The target is an archaeal HTH hxlR-type domain-containing protein.

Target sequence: MIYQIFLVCTITLMENECDPVYAKVDELLDLITKSKSLHILLELHLANRQLSFTELKKRVEAASTTVSRRLTELEEHALIERNTNSLRPNSASYSLTEKSMSLAPIIQSMYDWCEAN

Starting minibinder sequence: GKELEKKAEAFKKKFAKEFAKVLFKEFYEEFKKSGNDNPEILKKIFKPIEERLADRLDRILEILLNKN

All structures and binding effects described here are computed rather than measured, and may be mistaken.

## Candidate 1: L65K

With L65K, binding is expected to increase relative to the starting design. In the binder's second helix, L65 rests on target C114, which the lysine only grazes. The gain may lie elsewhere, since binder R59 now meets target T33 and binder K67 hydrogen-bonds to the backbone of target K36. This candidate becomes the template, the design that subsequent changes modify.

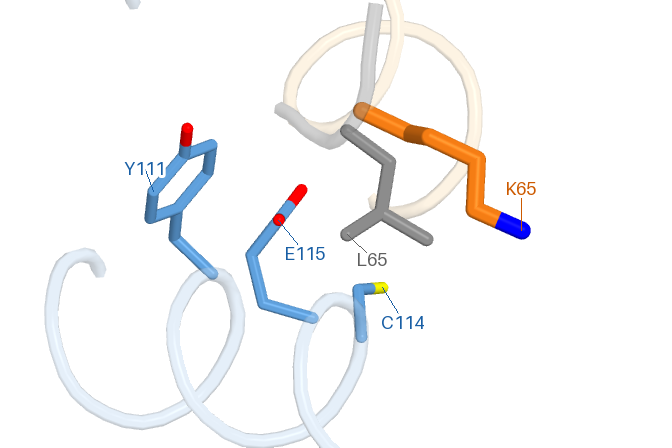
L65K near target Y111, C114 and E115, with the old side chain gray, the new one orange and target residues blue. These views use one predicted model apiece and draw its polar contacts as dashes; the description keeps to bonds found in a majority of the models.

## Candidate 2: F11M and F27Y

The predicted effect of F11M and F27Y on binding is neutral. Both lie in the binder's first helix. Methionine preserves the contact with target W113, suggesting that a flexible nonpolar chain can replace the ring. Y27 keeps target I2, F6 and V21 but loses Y3. The template is unchanged.

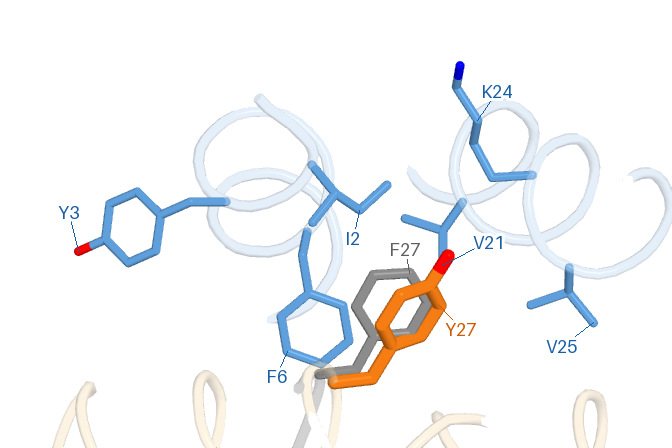
F27Y among target I2, Y3, F6, V21, K24 and V25.

## Candidate 3: A8K

Applied to the template, A8K is predicted to be detrimental to binding. Both side chains touch target W113, but farther along the first helix, binder L23 and E26 lose their polar bonds to target K99. Fitting the longer lysine may shift the helix, and alanine is retained.

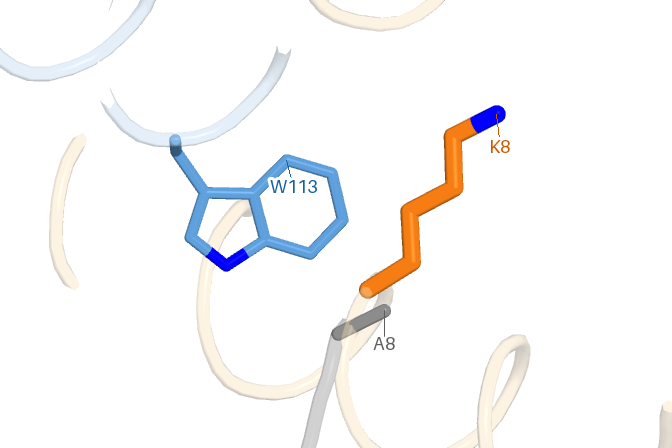
A8K beside target W113.

## Candidate 4: E18I and F24L

Once E18I and F24L are introduced, binding is expected to fall far below the template's. Isoleucine engages target I106 more fully than glutamate does. However, binder F24 lies against target V25, L28 and L29, and leucine makes no lasting contact. Losing this hydrophobic packing is the likelier cause, although neither change is tested alone. Both are discarded.

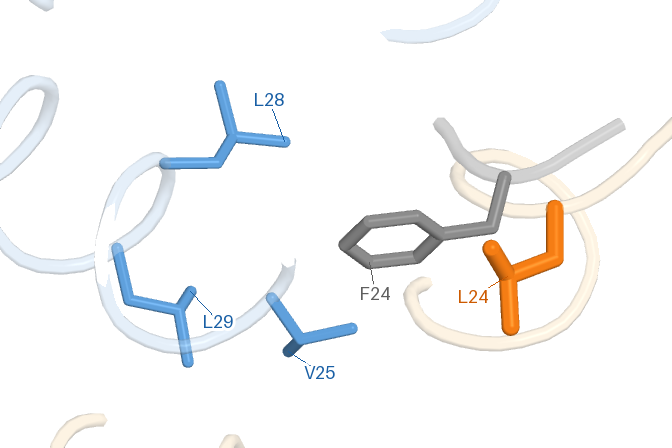
F24L beside target V25, L28 and L29.

## Candidate 5: E26A and F27H

The computed effect of E26A and F27H on binding is negative. Alanine gives up the salt bridge to target K99 and the contact with target Y3. Histidine, smaller and more polar than phenylalanine, keeps target F6 but loses I2, Y3 and V21. Either loss could matter, and the pair is dropped.

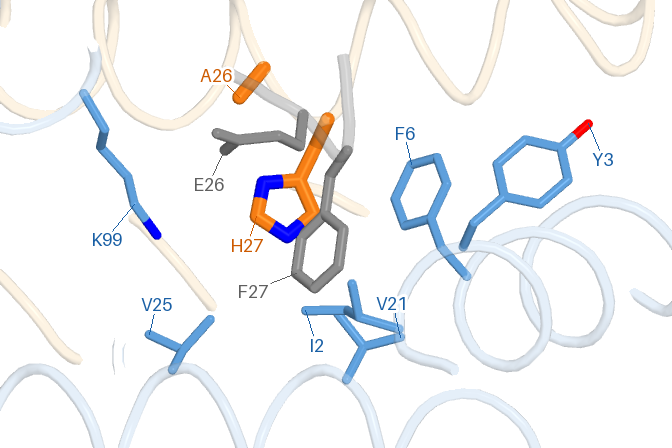
E26A and F27H with target I2, Y3, F6, V21, V25 and K99.

## Candidate 6: F27Y

On its own, F27Y is predicted to be neutral for binding. The ring exchanges target Y3 for V25 while keeping I2, F6 and V21, so the hydroxyl seems to be accommodated without benefit. By comparison, F11M probably contributes little to candidate 2. The template stands.

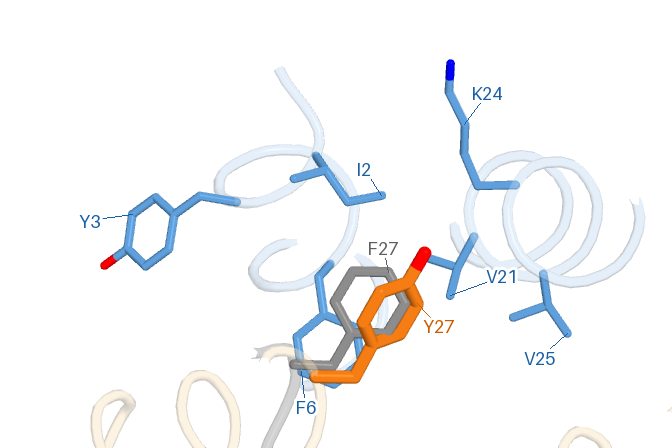
F27Y with target I2, Y3, F6, V21, K24 and V25.

## Candidate 7: F15M and F27L

With F15M and F27L, binding is expected to stay level with the template. Binder F15 spans target I106, S109 and M110, whereas methionine reaches only M110. L27 holds target Y3 and F6 but releases I2 and V21. Smaller nonpolar residues appear tolerable here, though neither is adopted.

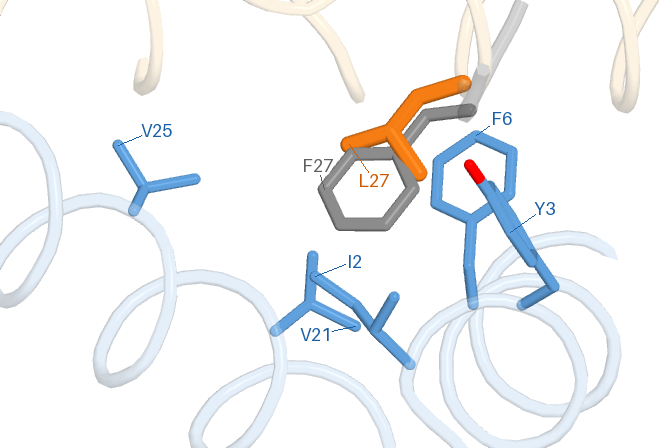
F27L near target I2, Y3, F6, V21 and V25.

## Candidate 8: F11Y and L64K

The predicted effect of F11Y and L64K on binding is strongly negative. The complex cannot be modelled reliably, so the new contacts are unknown. In the template, binder F11 meets target W113, and binder L64 nestles among target L38, I107, M110 and Y111. Burying a charge in that hydrophobic pocket would plausibly be costly, but F11Y may share responsibility. Neither is kept.

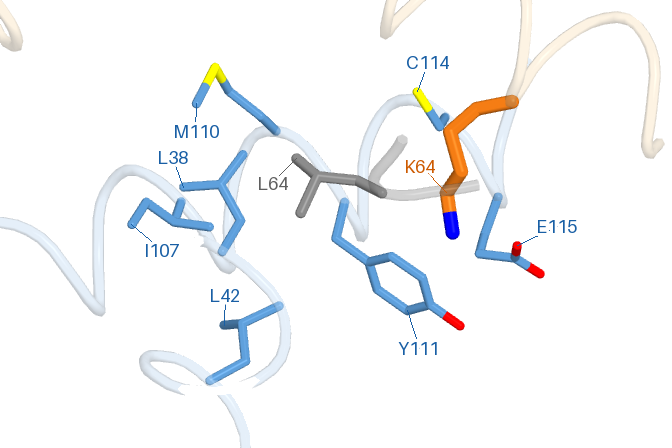
L64K laid onto the template's pose, among target L38, L42, I107, M110, Y111, C114 and E115.

## Candidate 9: F19V and L64R

Together, F19V and L64R are predicted to be detrimental to binding. Binder F19 covers target L103, I106 and I107, of which the short valine retains only L103. Arginine leaves the pocket that L64 fills and lies against target C114. Each helix thus surrenders hydrophobic packing, and the template remains in place.

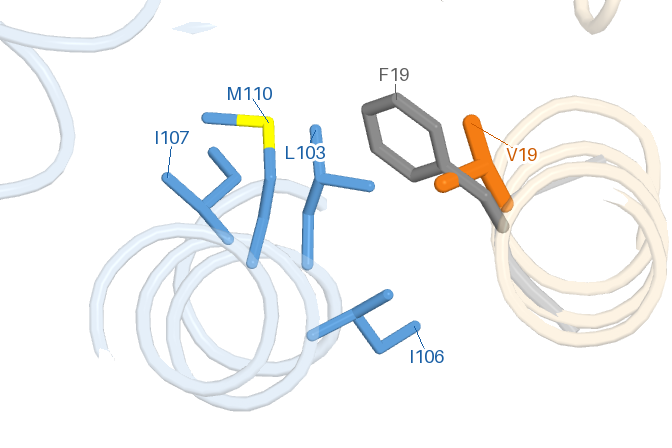
F19V facing target L103, I106, I107 and M110.

## Candidate 10: F24Y and F27L

Once F24Y and F27L are made, binding is expected to decrease. Binder Y24 keeps target V25 but trades L28 and L29 for I2, while binder L27 loses target V21. The polar bonds to target K99 also disappear. Since F27L is tolerated in candidate 7, suspicion falls on the hydroxyl of Y24, which may suit the leucine surface poorly. The pair is set aside.

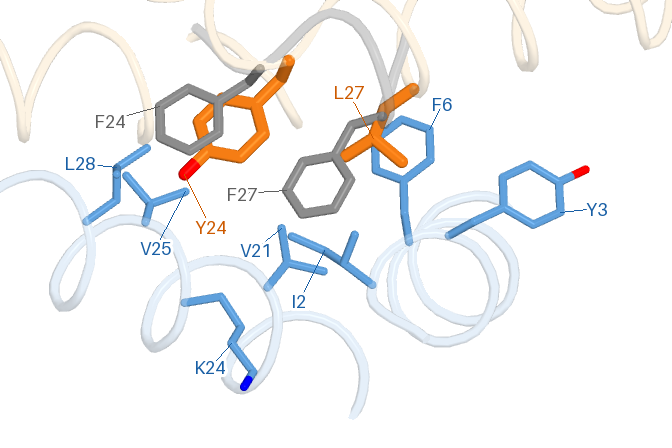
F24Y and F27L with target I2, Y3, F6, V21, K24, V25 and L28.

## Candidate 11: R52L and L64V

The modelled effect of R52L and L64V on binding is negative. In the second helix, L52 still touches target D26 but cannot form arginine's salt bridge, and it exchanges target Y22 for V25. V64 retains target M110 and Y111 and adds C114, but no longer reaches L38 or I107. Lost charge pairing and a poorly filled pocket are both plausible causes. Neither change is retained.

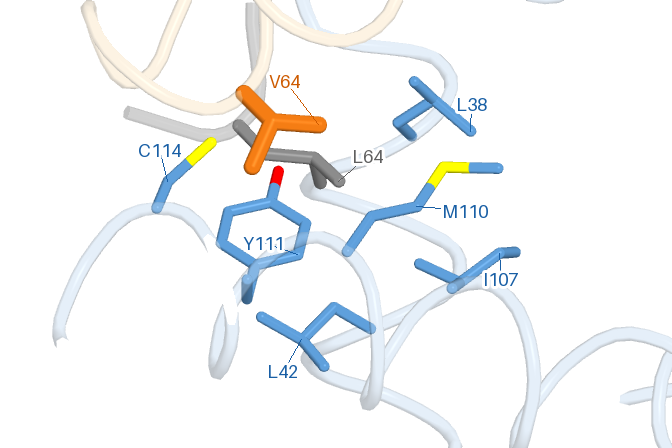
L64V among target L38, L42, I107, M110, Y111 and C114.

## Candidate 12: F15W and P48G

Applied to the template, F15W and P48G are predicted to be beneficial for binding. Tryptophan keeps target I106, S109 and M110, extends to W113, and hydrogen-bonds to S109, as its indole NH allows. Glycine largely relinquishes proline's contact with target Y22. The larger ring is an attractive explanation, but removing a proline could also relax the second helix. Both changes enter the template.

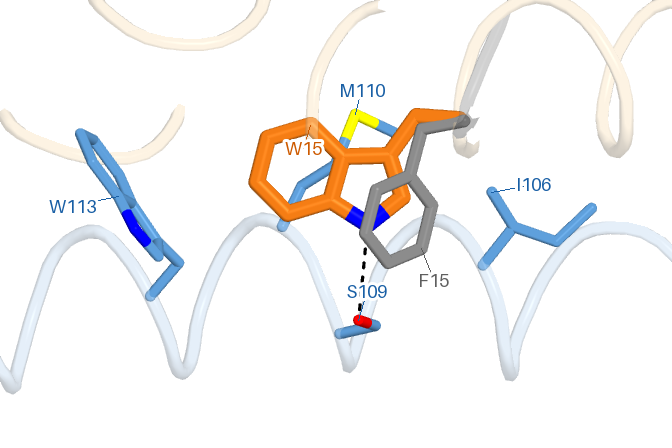
F15W against target I106, S109, M110 and W113.

## Candidate 13: L4K and R56K

With L4K and R56K, binding is expected to match the new template. Position 4 touches target N117 with either side chain. Binder R56 bridges target D26 and D30, while lysine pairs only with D30; both lie against target L29. A new salt bridge between binder E30 and target K24 may compensate. The changes are not carried forward.

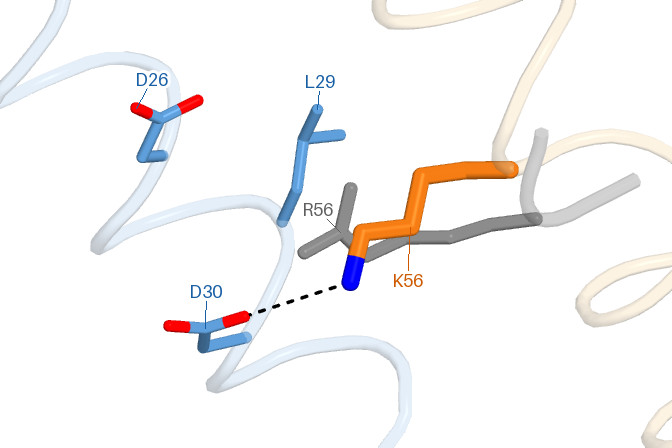
R56K beside target D26, L29 and D30.

## Candidate 14: W15L and N36I

The predicted effect of W15L and N36I on binding is negative. Leucine touches only target M110, giving up I106, W113 and the hydrogen bond to S109. In the binder's connecting loop, I36 loses asparagine's contact with target T10. The result is consistent with a useful role for W15, without isolating it, and the template is preserved.

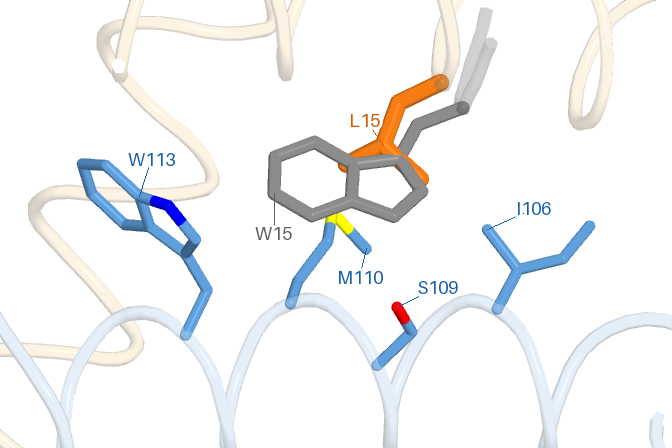
W15L near target I106, S109, M110 and W113.

## Candidate 15: F31N and K44R

In combination, F31N and K44R are predicted to be neutral for binding. Asparagine abandons the packing of binder F31 on target F6 and T10, which suggests that this patch is dispensable. Binder position 44 keeps its backbone hydrogen bond with target Y22 whichever basic residue is present. Neither change is taken up.

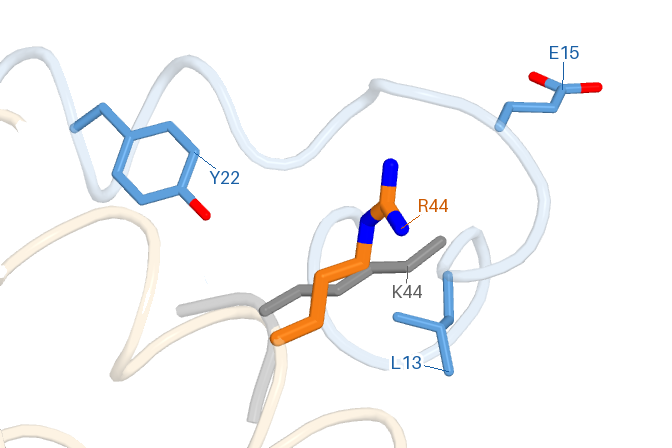
K44R near target L13, E15 and Y22.

## Candidate 16: F19V and K33Y

Once F19V and K33Y are introduced, binding is expected to decrease. In this template, binder F19 contacts target I32, L103 and M110, whereas valine reaches only I106. Binder position 33 has no persistent target contact before or after. Together with candidate 9, this points to a need for bulk at position 19. Both changes are discarded.

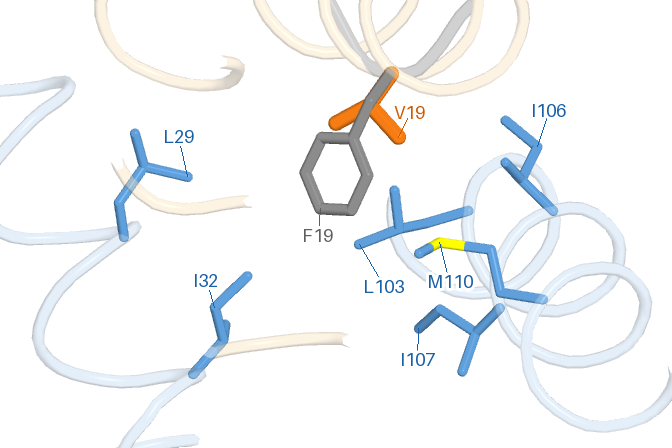
F19V among target L29, I32, L103, I106, I107 and M110.

## Candidate 17: F27Y and I63L

The computed effect of F27Y and I63L on binding is positive. Tyrosine keeps target K24 and V25, leaves F6 and V21, and gains a hydrogen bond to K99; binder E30 also pairs with target K24. L63 contacts target T33 and L38, as isoleucine does. F27Y is neutral on the earlier template, so its value may depend on context, or the gain may come from I63L. The pair joins the template.

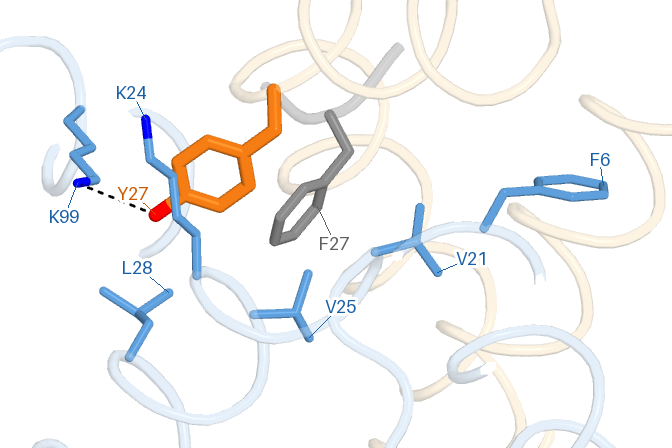
F27Y with target F6, V21, K24, V25, L28 and K99.

## Candidate 18: R52N and N68D

Applied to this template, R52N and N68D are predicted to be detrimental to binding. Binder R52 forms a salt bridge with target D26, lies on Y22 and hydrogen-bonds to the N16 backbone. The shorter, uncharged asparagine manages a hydrogen bond to D26 and a contact with L29. At the binder's C-terminus, D68 keeps the backbone bond to target K36 but loses the hydrogen bond to S35. Either loss may contribute, and neither change is kept.

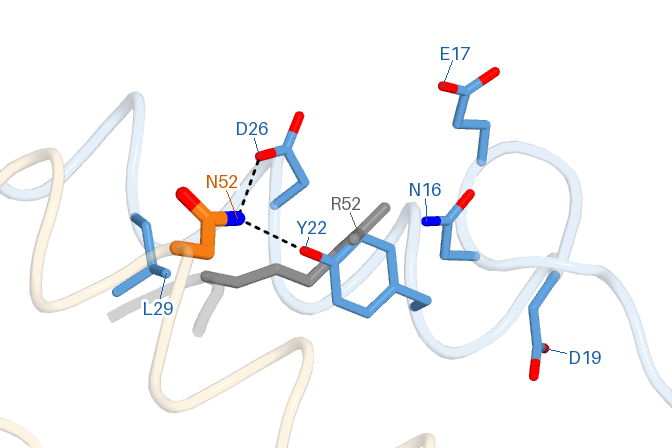
R52N with target N16, E17, D19, Y22, D26 and L29.

## What the target asks of a binder

The best design is candidate 17, which carries F15W, F27Y, P48G, I63L and L65K. Its interface is modelled with confidence, and it is predicted to bind far better than the starting design.

Final sequence: GKELEKKAEAFKKKWAKEFAKVLFKEYYEEFKKSGNDNPEILKKIFKGIEERLADRLDRILELLKNKN

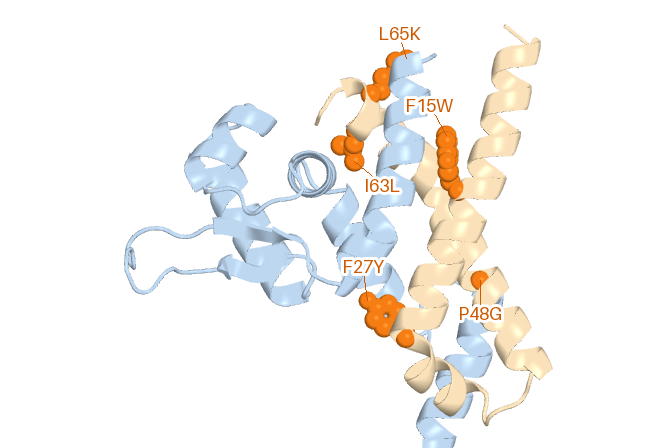
The final complex, with the target pale blue, the binder pale orange and the side chains that differ from the start as orange spheres.

Since most changes come in pairs, preferences at single positions are inferences. The predictions favor a hydrophobic core built on both binder helices: tryptophan at 15 against target S109, M110 and W113, phenylalanine at 19 against target I32, L103 and M110, and leucine at 64 among target L38, I107, M110 and Y111. They also favor keeping binder F24, although its early packing on target V25, L28 and L29 is not evident in the final model.

Around this core, they favor arginine at binder position 52 and a basic residue at 56, facing target D26 and D30. Binder Y27 reaching target K99, and lysine at binder position 65, also belong to the preferred design. The changes to avoid, by these predictions, are lysine at 8, valine at 19, leucine or tyrosine at 24, loss of the charge at 52, and a charged or shorter residue at 64.